# Designing a nanobody against a RelE/ParE family toxin

A phenylalanine sits at the heart of this site, on a strand that runs beside two helices. It belongs to the target, a RelE/ParE family toxin from a type II toxin-antitoxin system, and the binder is a nanobody of 123 residues. Every structure and outcome here is a computed prediction, and none comes from an experiment.

Target sequence: MKFQLVFSEESLAQLTALDNNTAKRIMDRLDRAASNPPHFFERLAGREESKLRIGDYRVVVRALSGEKKIFVMSLGHRKNIYKKLK

Starting nanobody: QVQLVESGGGLAKPGGSLRLSCVATGTSMSRIQQGWYRQAPGKDRELVAEIIVGPYETYADSVKGRFTISRDDAKNAVYLQMSDLKSEDTAVYYCNILKVSKSSSIAKIYTYWGQGTRVTVSS

Predicted structure:
Amino acid sequence: MKFQLVFSEESLAQLTALDNNTAKRIMDRLDRAASNPPHFFERLAGREESKLRIGDYRVVVRALSGEKKIFVMSLGHRKNIYKKLK
Amino acid sequence: QVQLVESGGGLAKPGGSLRLSCVATGTSMSRIQQGWYRQAPGKDRELVAEIIVGPYETYADSVKGRFTISRDDAKNAVYLQMSDLKSEDTAVYYCNILKVSKSSSIAKIYTYWGQGTRVTVSS
Repeated sequence: MKFQLVFSEESLAQLTALDNNTAKRIMDRLDRAASNPPHFFERLAGREESKLRIGDYRVVVRALSGEKKIFVMSLGHRKNIYKKLK
Repeated sequence: QVQLVESGGGLAKPGGSLRLSCVATGTSMSRIQQGWYRQAPGKDRELVAEIIVGPYETYADSVKGRFTISRDDAKNAVYLQMSDLKSEDTAVYYCNILKVSKSSSIAKIYTYWGQGTRVTVSS
């Protein structure tokens, strides 16, 4: 059963700022991950959030399992993404 | 308050075309997630097409190559161009938007539906 991807305003703005090829790779990987969320996401230590790795980019998500939704919170280059979680 | 009004449904013959429209009031459709769903008699509502951001669109396998979703920000509207219609496309079609909080720390997801527009495809 496939989870629905739901994007925050921040994550939509971040996707818009990327070149089309990078954004498409991220979107394709998220779509695949939505079909098997526990398999594709690494949980961040001590947090409810999880991540998906796509090359040098990371996508921070929260699973809303009761609603069968994956909330995409933010995304960006790996060096910058985790600072926002603190 | 957010309101969605669908239009453009009707009767079509197999191989025909229809263009569905969904006009929003009370919110801007730019920079929000929107799509079209359909529900045939006795079946669950299913995703038909979705625009997430810019050119990033997804389609159900059953409609790929036949349907095209688009958005007109100036008219605050989203459209579904349906071509090569088949009897299995008969359903009530619903416009949907998801409005999500700006903050990434706590997600509030607001789901809005229109009243639906009926599409019937028959010989």

Residues are numbered sequentially along each chain, without an antibody numbering scheme. That phenylalanine is the target's Phe7. At the start, the nanobody's CDR1 hydrogen-bonds to its backbone, CDR2 lies between it and the helices, and CDR3 covers the target's Val6 and Phe71. All swaps are in the nanobody, and each design is made from, and compared with, the best design so far.

## The binding loops and the target's strands

What happens with valine in place of Ile52 in CDR2 and arginine in place of Ile109 in CDR3?

Result: The design ranks about the same and is not kept. Ile52 originally packs against the target's Phe7 and Met27, and Ile109 against its Val6. The variant has no reliable pose, so the fate of these contacts is unknown.

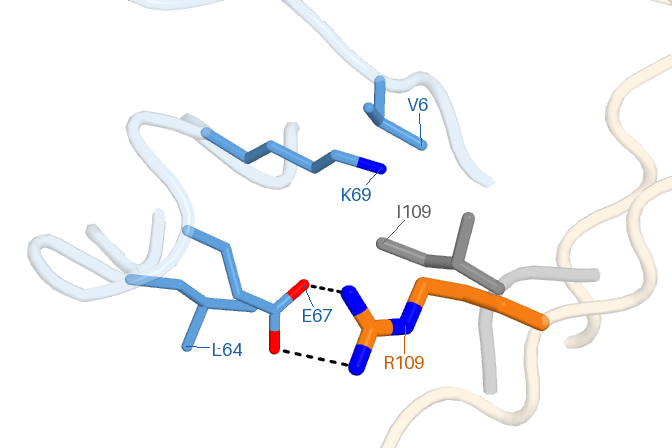
Arginine in place of Ile109 near the target's Val6, Leu64, Glu67 and Lys69, with the old side chain gray, the new one orange and target residues blue. Throughout, dashed lines are the polar contacts of just the one model drawn; only those that persist from model to model count as bonds in the text.

How does CDR3 take tryptophan in place of Val100 and tyrosine in place of Ser101?

Result: The pair is predicted to be tolerated, but is not carried forward. The larger tryptophan keeps valine's contact with the target's Phe71 and also reaches its Ser8 and Met73. Position 101 makes no lasting contact either way. Touching more of the target brings no gain here.

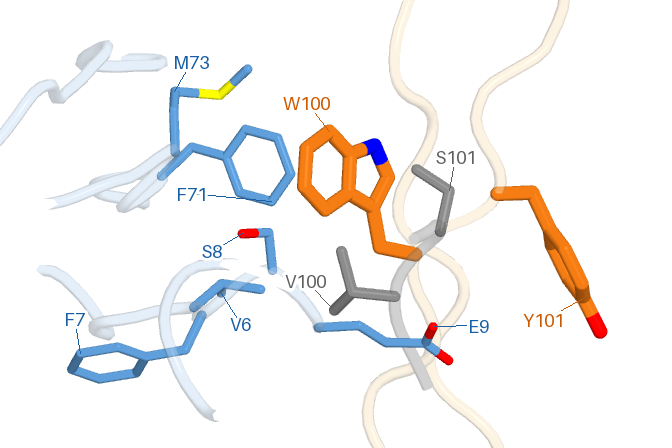
Tryptophan in place of Val100 and tyrosine in place of Ser101, with the target's Ser8, Phe71 and Met73.

What about isoleucine in place of Gln33 in CDR1, with alanine in place of Val100?

Result: This design ranks worse and is dropped. Gln33 hydrogen-bonds to the backbone of the target's Leu5 and Phe7, which an isoleucine side chain cannot do. That is a plausible cause, but the pose is uncertain and the residue beside the target's Phe71 shrinks too.

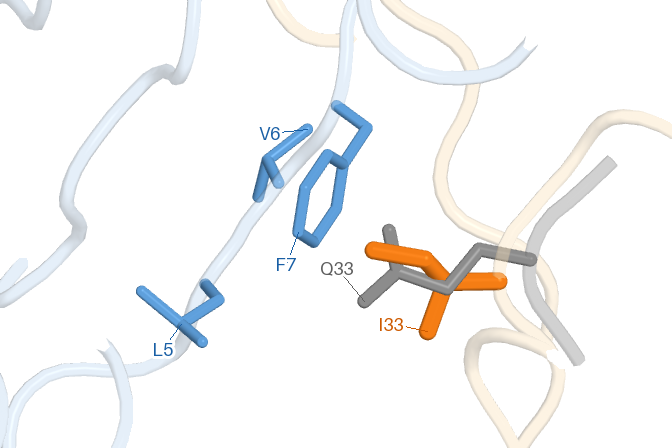
Isoleucine in place of Gln33, beside the target's Leu5, Val6 and Phe7.

How does the design fare with aspartate in place of Tyr56 in CDR2 and lysine in place of Val100?

Result: Predicted affinity decreases, and the starting design stays the best so far. Tyr56 lies on the target's Ala23 and Met27 and hydrogen-bonds to its Asn20. Both swaps put charge where there was nonpolar packing, which may be the cost, though no dependable pose shows it.

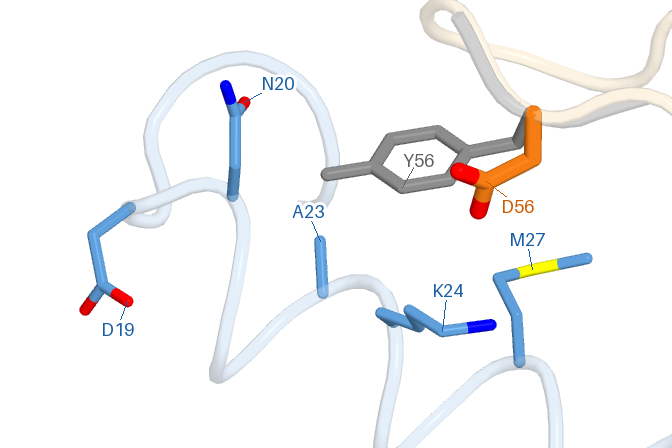
Aspartate in place of Tyr56, laid onto the earlier design's pose near the target's Asn20, Ala23 and Met27.

What follows from alanine in place of Val100 and phenylalanine in place of Lys102?

Result: The calculation favors this pair, and it becomes the best design so far. Lys102 only grazes the target's Glu9, whereas phenylalanine packs against its Arg62, Phe71 and Met73, a surface well suited to an aromatic ring. Ala100 still touches the target's Phe71 and gains a backbone-to-backbone hydrogen bond with its Glu9. Either swap may contribute.

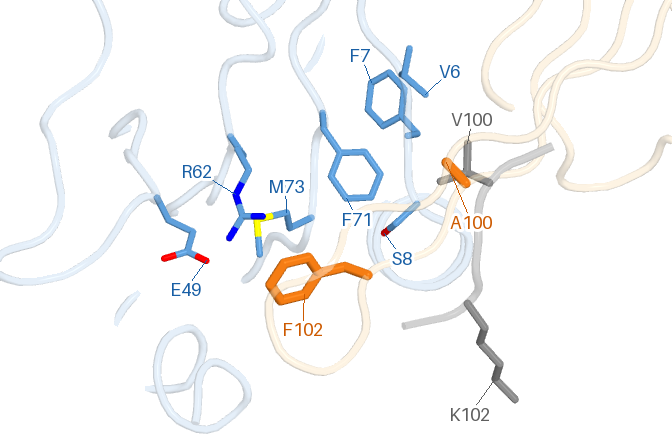
Alanine in place of Val100 and phenylalanine in place of Lys102, with the target's Arg62, Phe71 and Met73.

What is the effect of arginine in place of Ile52, with glutamate in place of Leu98 in CDR3?

Result: The design ranks far worse and is discarded. The original residues cover the target's Phe7, Met27 and Val6. Burying charges against those nonpolar side chains is probably costly, although the variant cannot be placed with confidence.

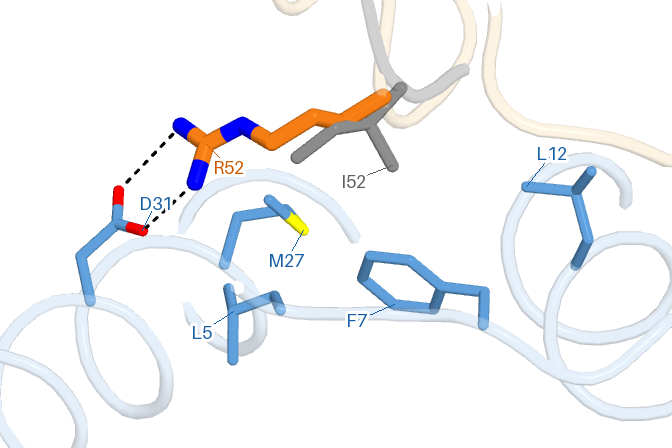
Arginine in place of Ile52, near the target's Phe7, Leu12 and Met27.

## CDR2 and the target's helices

What does tyrosine in place of Val53 do, together with leucine in place of Phe102?

Result: Predicted affinity holds about level, and neither swap is kept. Valine touches the target's Leu12, Leu15 and Thr16, while tyrosine trades Leu12 for Ala23. Leu102 retains only the target's Met73 from the phenylalanine's contacts. Both swaps may be mild, or their effects may cancel.

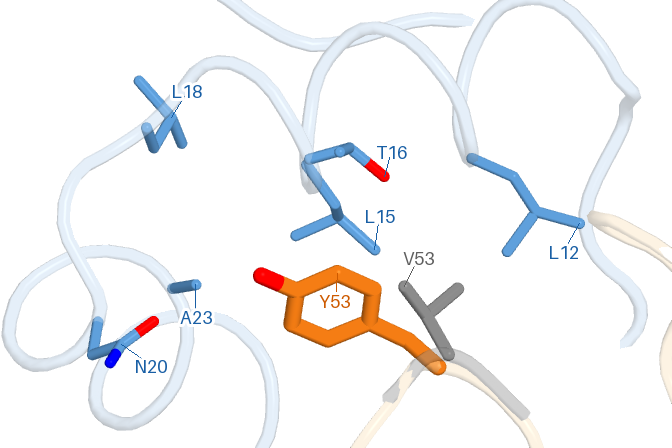
Tyrosine in place of Val53, among the target's Leu12, Leu15, Thr16 and Ala23.

How do arginine in place of Gln33 and tryptophan in place of Tyr56 compare?

Result: They are predicted to be severely damaging and are left behind. Arginine may be too long to repeat glutamine's bonds to the target's strand. Tryptophan lacks the hydroxyl of Tyr56, which at this stage bonds to the backbone of the target's Asn20 and Lys24. No trustworthy pose tests either explanation.

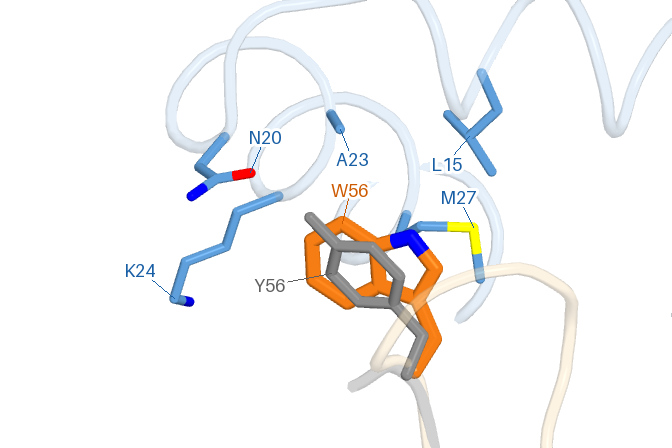
Tryptophan in place of Tyr56, laid onto the earlier design's pose near the target's Asn20, Lys24 and Met27.

## The tip of CDR3 and the flanks of CDR2

What changes with threonine in place of Ile106 in CDR3?

Result: The ranking barely moves, and isoleucine stays. Both residues merely brush the target's Arg62, so there seems to be little packing to lose.

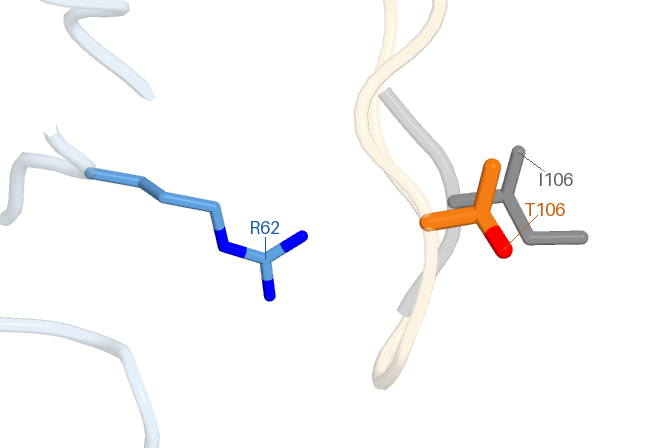
Threonine in place of Ile106, near the target's Arg62.

And with threonine in place of Ser105, next door?

Result: This swap is predicted to be tolerated, without displacing the best design so far. Position 105 hydrogen-bonds to the target's Arg62 through its backbone, and the bond survives the added methyl group. Elsewhere, Tyr56 loses its bond to the target's Lys24 with no evident penalty.

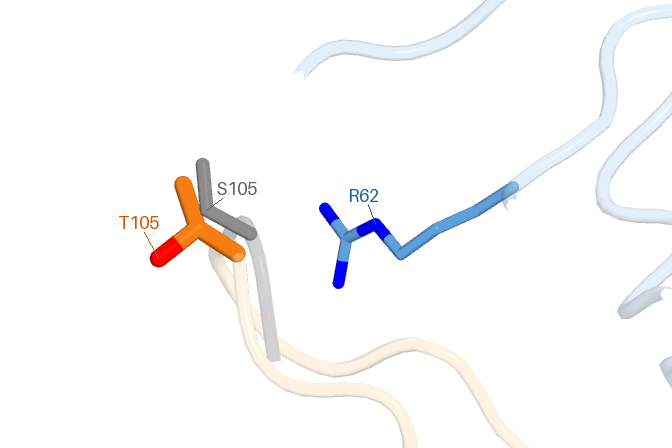
Threonine in place of Ser105, near the target's Arg62.

How does CDR2 respond to threonine in place of Ile52 and arginine in place of Tyr56?

Result: The calculation neither favors nor disfavors the pair, so it is not adopted. Thr52 keeps the target's Phe7 but loses its Met27. Arg56 gives up tyrosine's hydrogen bonds, packs on the target's Leu5 and Met27, and forms a salt bridge with its Asp31. That charge pairing may offset the losses.

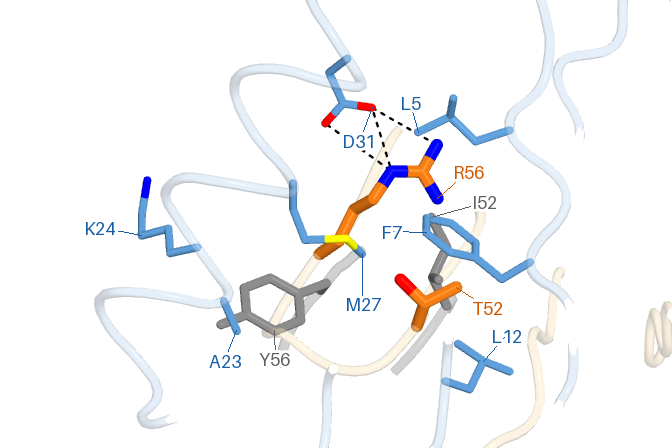
Arginine in place of Tyr56 and threonine in place of Ile52, with the target's Leu5, Phe7, Met27 and Asp31.

What about glutamate in place of Ile106?

Result: The design ranks about the same and is set aside. The faint contact with the target's Arg62 disappears, and no salt bridge replaces it. With threonine also tolerated, this side chain appears to lie largely outside the interface.

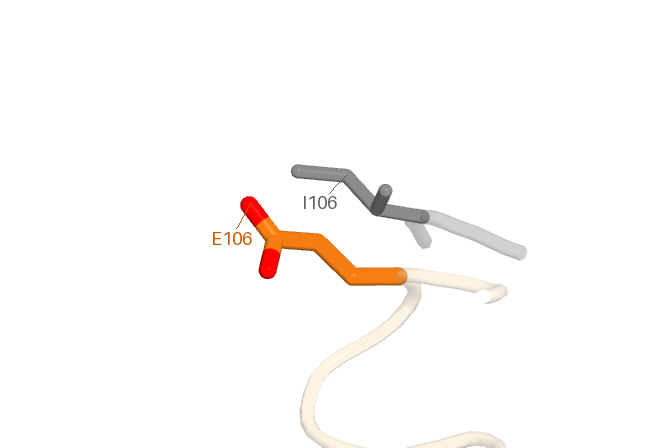
Glutamate in place of Ile106, with no target residue close enough to be drawn.

What comes of arginine in place of Glu50 in CDR2 and valine in place of Ile109?

Result: The calculation disfavors the pair, and it is dropped. In the best design so far, Glu50 hydrogen-bonds to the target's Gln4 and Ile109 packs on its Val6. One swap reverses a charge and the other shortens a side chain, but without a credible pose the cause stays open.

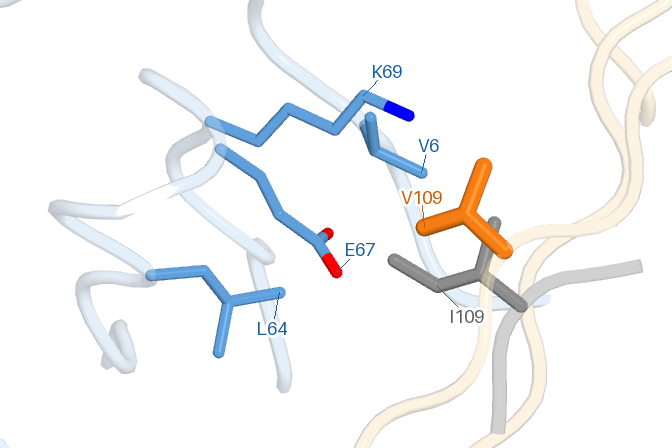
Valine in place of Ile109, near the target's Val6, Leu64 and Lys69.

## The turn of CDR2

What happens with isoleucine in place of Val53 and valine in place of Pro55?

Result: Predicted affinity increases, making this the best design so far. Ile53 keeps only the target's Leu15 from valine's contacts, and position 55 has no steady partner before or after, so these contacts do not explain the gain. Removing proline may let the loop settle differently: Tyr56 now lies on the target's Met27 and Asp28 and hydrogen-bonds to the latter.

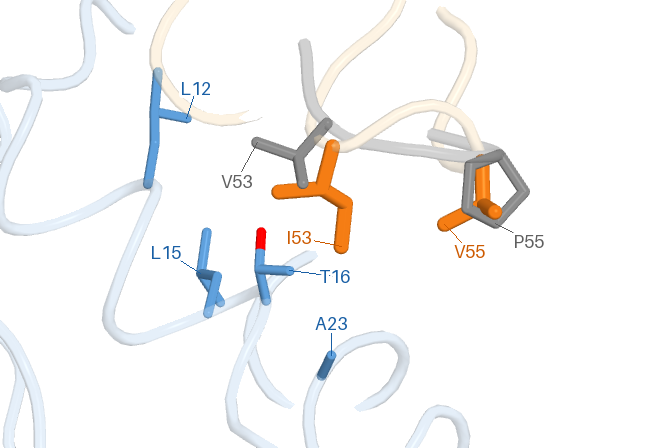
Isoleucine in place of Val53 and valine in place of Pro55, with the target's Leu12, Leu15, Thr16 and Ala23.

How does the design do with aspartate in place of Ser30 in CDR1 and serine in place of Tyr56?

Result: It ranks far worse and is not kept. Ser30 hardly reaches the target's Leu12, so Tyr56 has more to lose, and serine is probably too short to cover the target's Met27 or reach its Asp28. The pose is unresolved, however, and the new aspartate may also hurt.

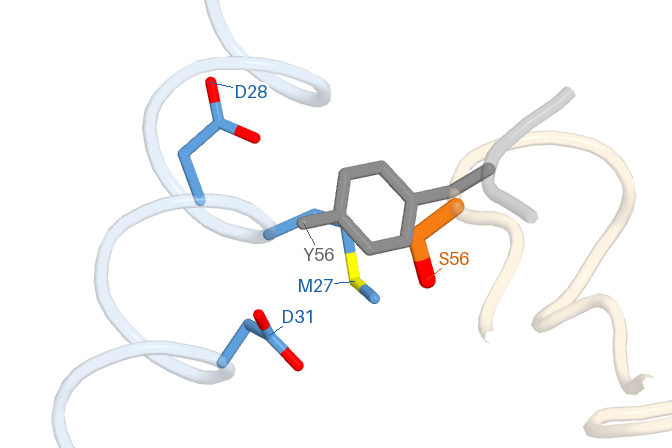
Serine in place of Tyr56, laid onto the earlier design's pose near the target's Met27, Asp28 and Asp31.

What is the outcome of proline in place of Ile53 and glutamate in place of Tyr56?

Result: Predicted affinity decreases sharply, and both swaps are discarded. Proline could distort the loop where Ile53 meets the target's Leu15, and glutamate would bring negative charge toward its Asp28 and Asp31. Both ideas remain inferences, since no reliable pose emerges.

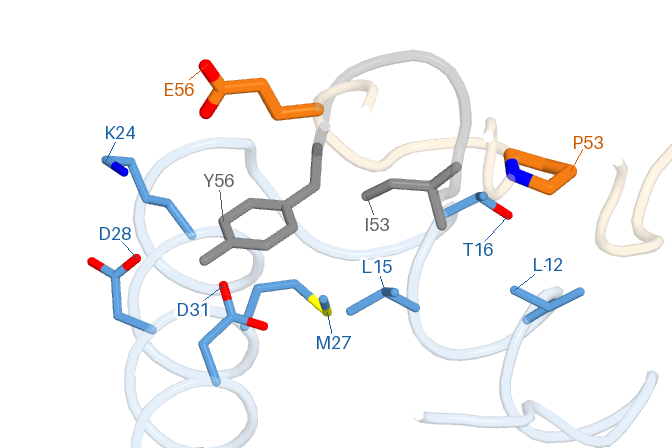
Glutamate in place of Tyr56 and proline in place of Ile53, with the target's Leu15, Met27, Asp28 and Asp31.

## Around the target's Phe7 and Phe71

What do proline in place of Gly54 in CDR2 and proline in place of Ala107 in CDR3 do?

Result: Together they are predicted to be advantageous, and they give the new best design so far. Ala107 touches only the target's Phe71, while proline adds its Arg62 and Leu64. Pro54, like glycine, makes no steady contact, but the neighboring Val55 now packs on the target's Asn20 and Lys24. Stiffer loops and broader packing may both help. The gain comes even though Glu50 lets go of the target's Gln4 and Ala100 of its Phe71.

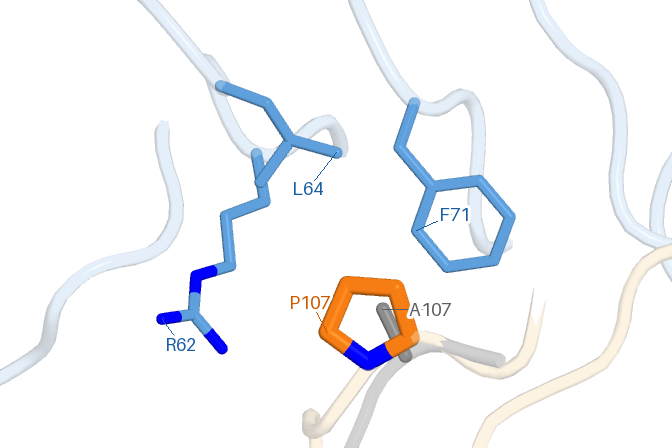
Proline in place of Ala107, against the target's Arg62, Leu64 and Phe71.

How does the design take leucine in place of Gln33 and leucine in place of Ile52?

Result: The calculation strongly disfavors it, and it is dropped. Leu33 only skims the target's Leu5, and glutamine's bonds to the strand are gone. Leu52 keeps the target's Met27 but loses its Phe7. Farther away, Ala100 and Ser105 lose hydrogen bonds to the target's Glu9 and Glu49. Some new packing appears elsewhere, apparently too little to compensate.

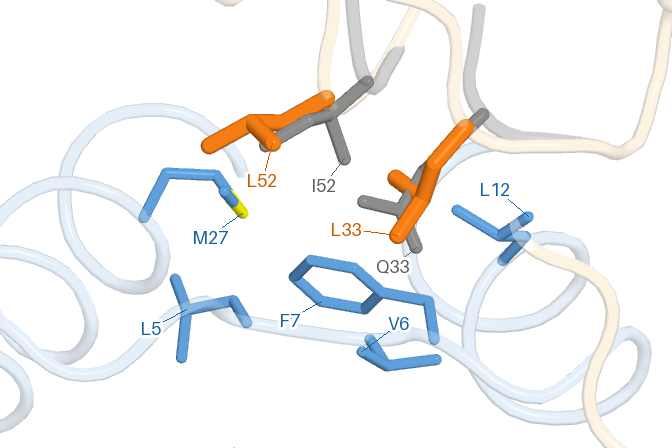
Leucine in place of Ile52 and leucine in place of Gln33, with the target's Leu5, Phe7 and Met27.

What does isoleucine in place of Leu98 do?

Result: The design ranks better and is kept. Leucine packs on the target's Val6, whereas isoleucine only brushes its Gln4 and Val6, so direct contact does not explain the gain. Isoleucine's branch near the backbone may reposition CDR3: Ala100 regains the target's Phe71 and Phe102 gains its Glu10, while Lys99 leaves its Glu9.

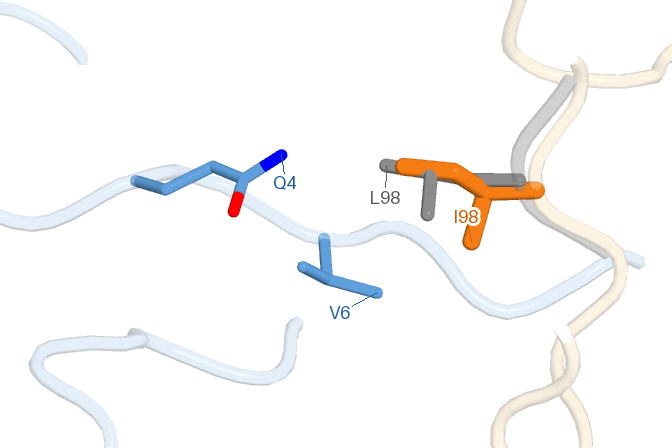
Isoleucine in place of Leu98, near the target's Gln4 and Val6.

## The whole interface

That design is the best overall. It carries Ile53, Pro54, Val55, Ile98, Ala100, Phe102 and Pro107, and it ranks far better than the start, with moderate confidence in its predicted interface.

Final nanobody: QVQLVESGGGLAKPGGSLRLSCVATGTSMSRIQQGWYRQAPGKDRELVAEIIIPVYETYADSVKGRFTISRDDAKNAVYLQMSDLKSEDTAVYYCNIIKASFSSSIPKIYTYWGQGTRVTVSS

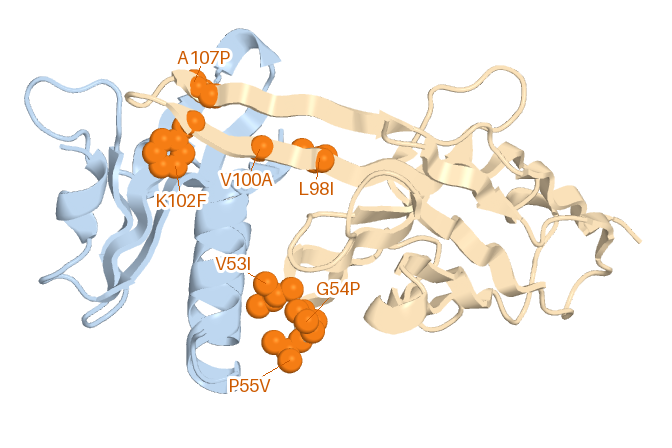
The whole final complex, with the target pale blue, the nanobody pale orange and side chains that differ from the start as orange spheres.

## What this target wants from a binder

Along the target's Leu5 to Phe7, the predictions favor keeping Gln33 to hydrogen-bond with the backbone, flanked by Ile52 on the target's Phe7 and Met27 and Ile109 on its Val6. Every design that replaces Gln33 ranks worse, though each also carries a second swap.

Around the target's Phe71, they favor nonpolar cover: a small Ala100 whose backbone bonds to the target's Glu9, an aromatic Phe102 that reaches its Met73, and Pro107 against its Arg62 and Leu64. These residues arrive in paired swaps, so their individual shares are unknown, and only Ile98 improves the ranking as a lone swap. Ser105 adds hydrogen bonds to the target's Arg47, Glu49 and Arg62, while position 106 accepts varied chemistry.

At the helices, the predictions favor nonpolar residues at 53 and 55, with Pro54 between them. Position 56 appears to need a long side chain that covers the target's Met27 and offers a hydrogen bond or positive charge to its Asp28 or Asp31. Tyrosine does this, and arginine is tolerated alongside Thr52.

The swaps to be wary of, all seen in disfavored pairs, include aspartate, glutamate, serine or tryptophan at 56, proline at 53, arginine at 50, leucine at 52, and charged residues at 52, 98 or 100.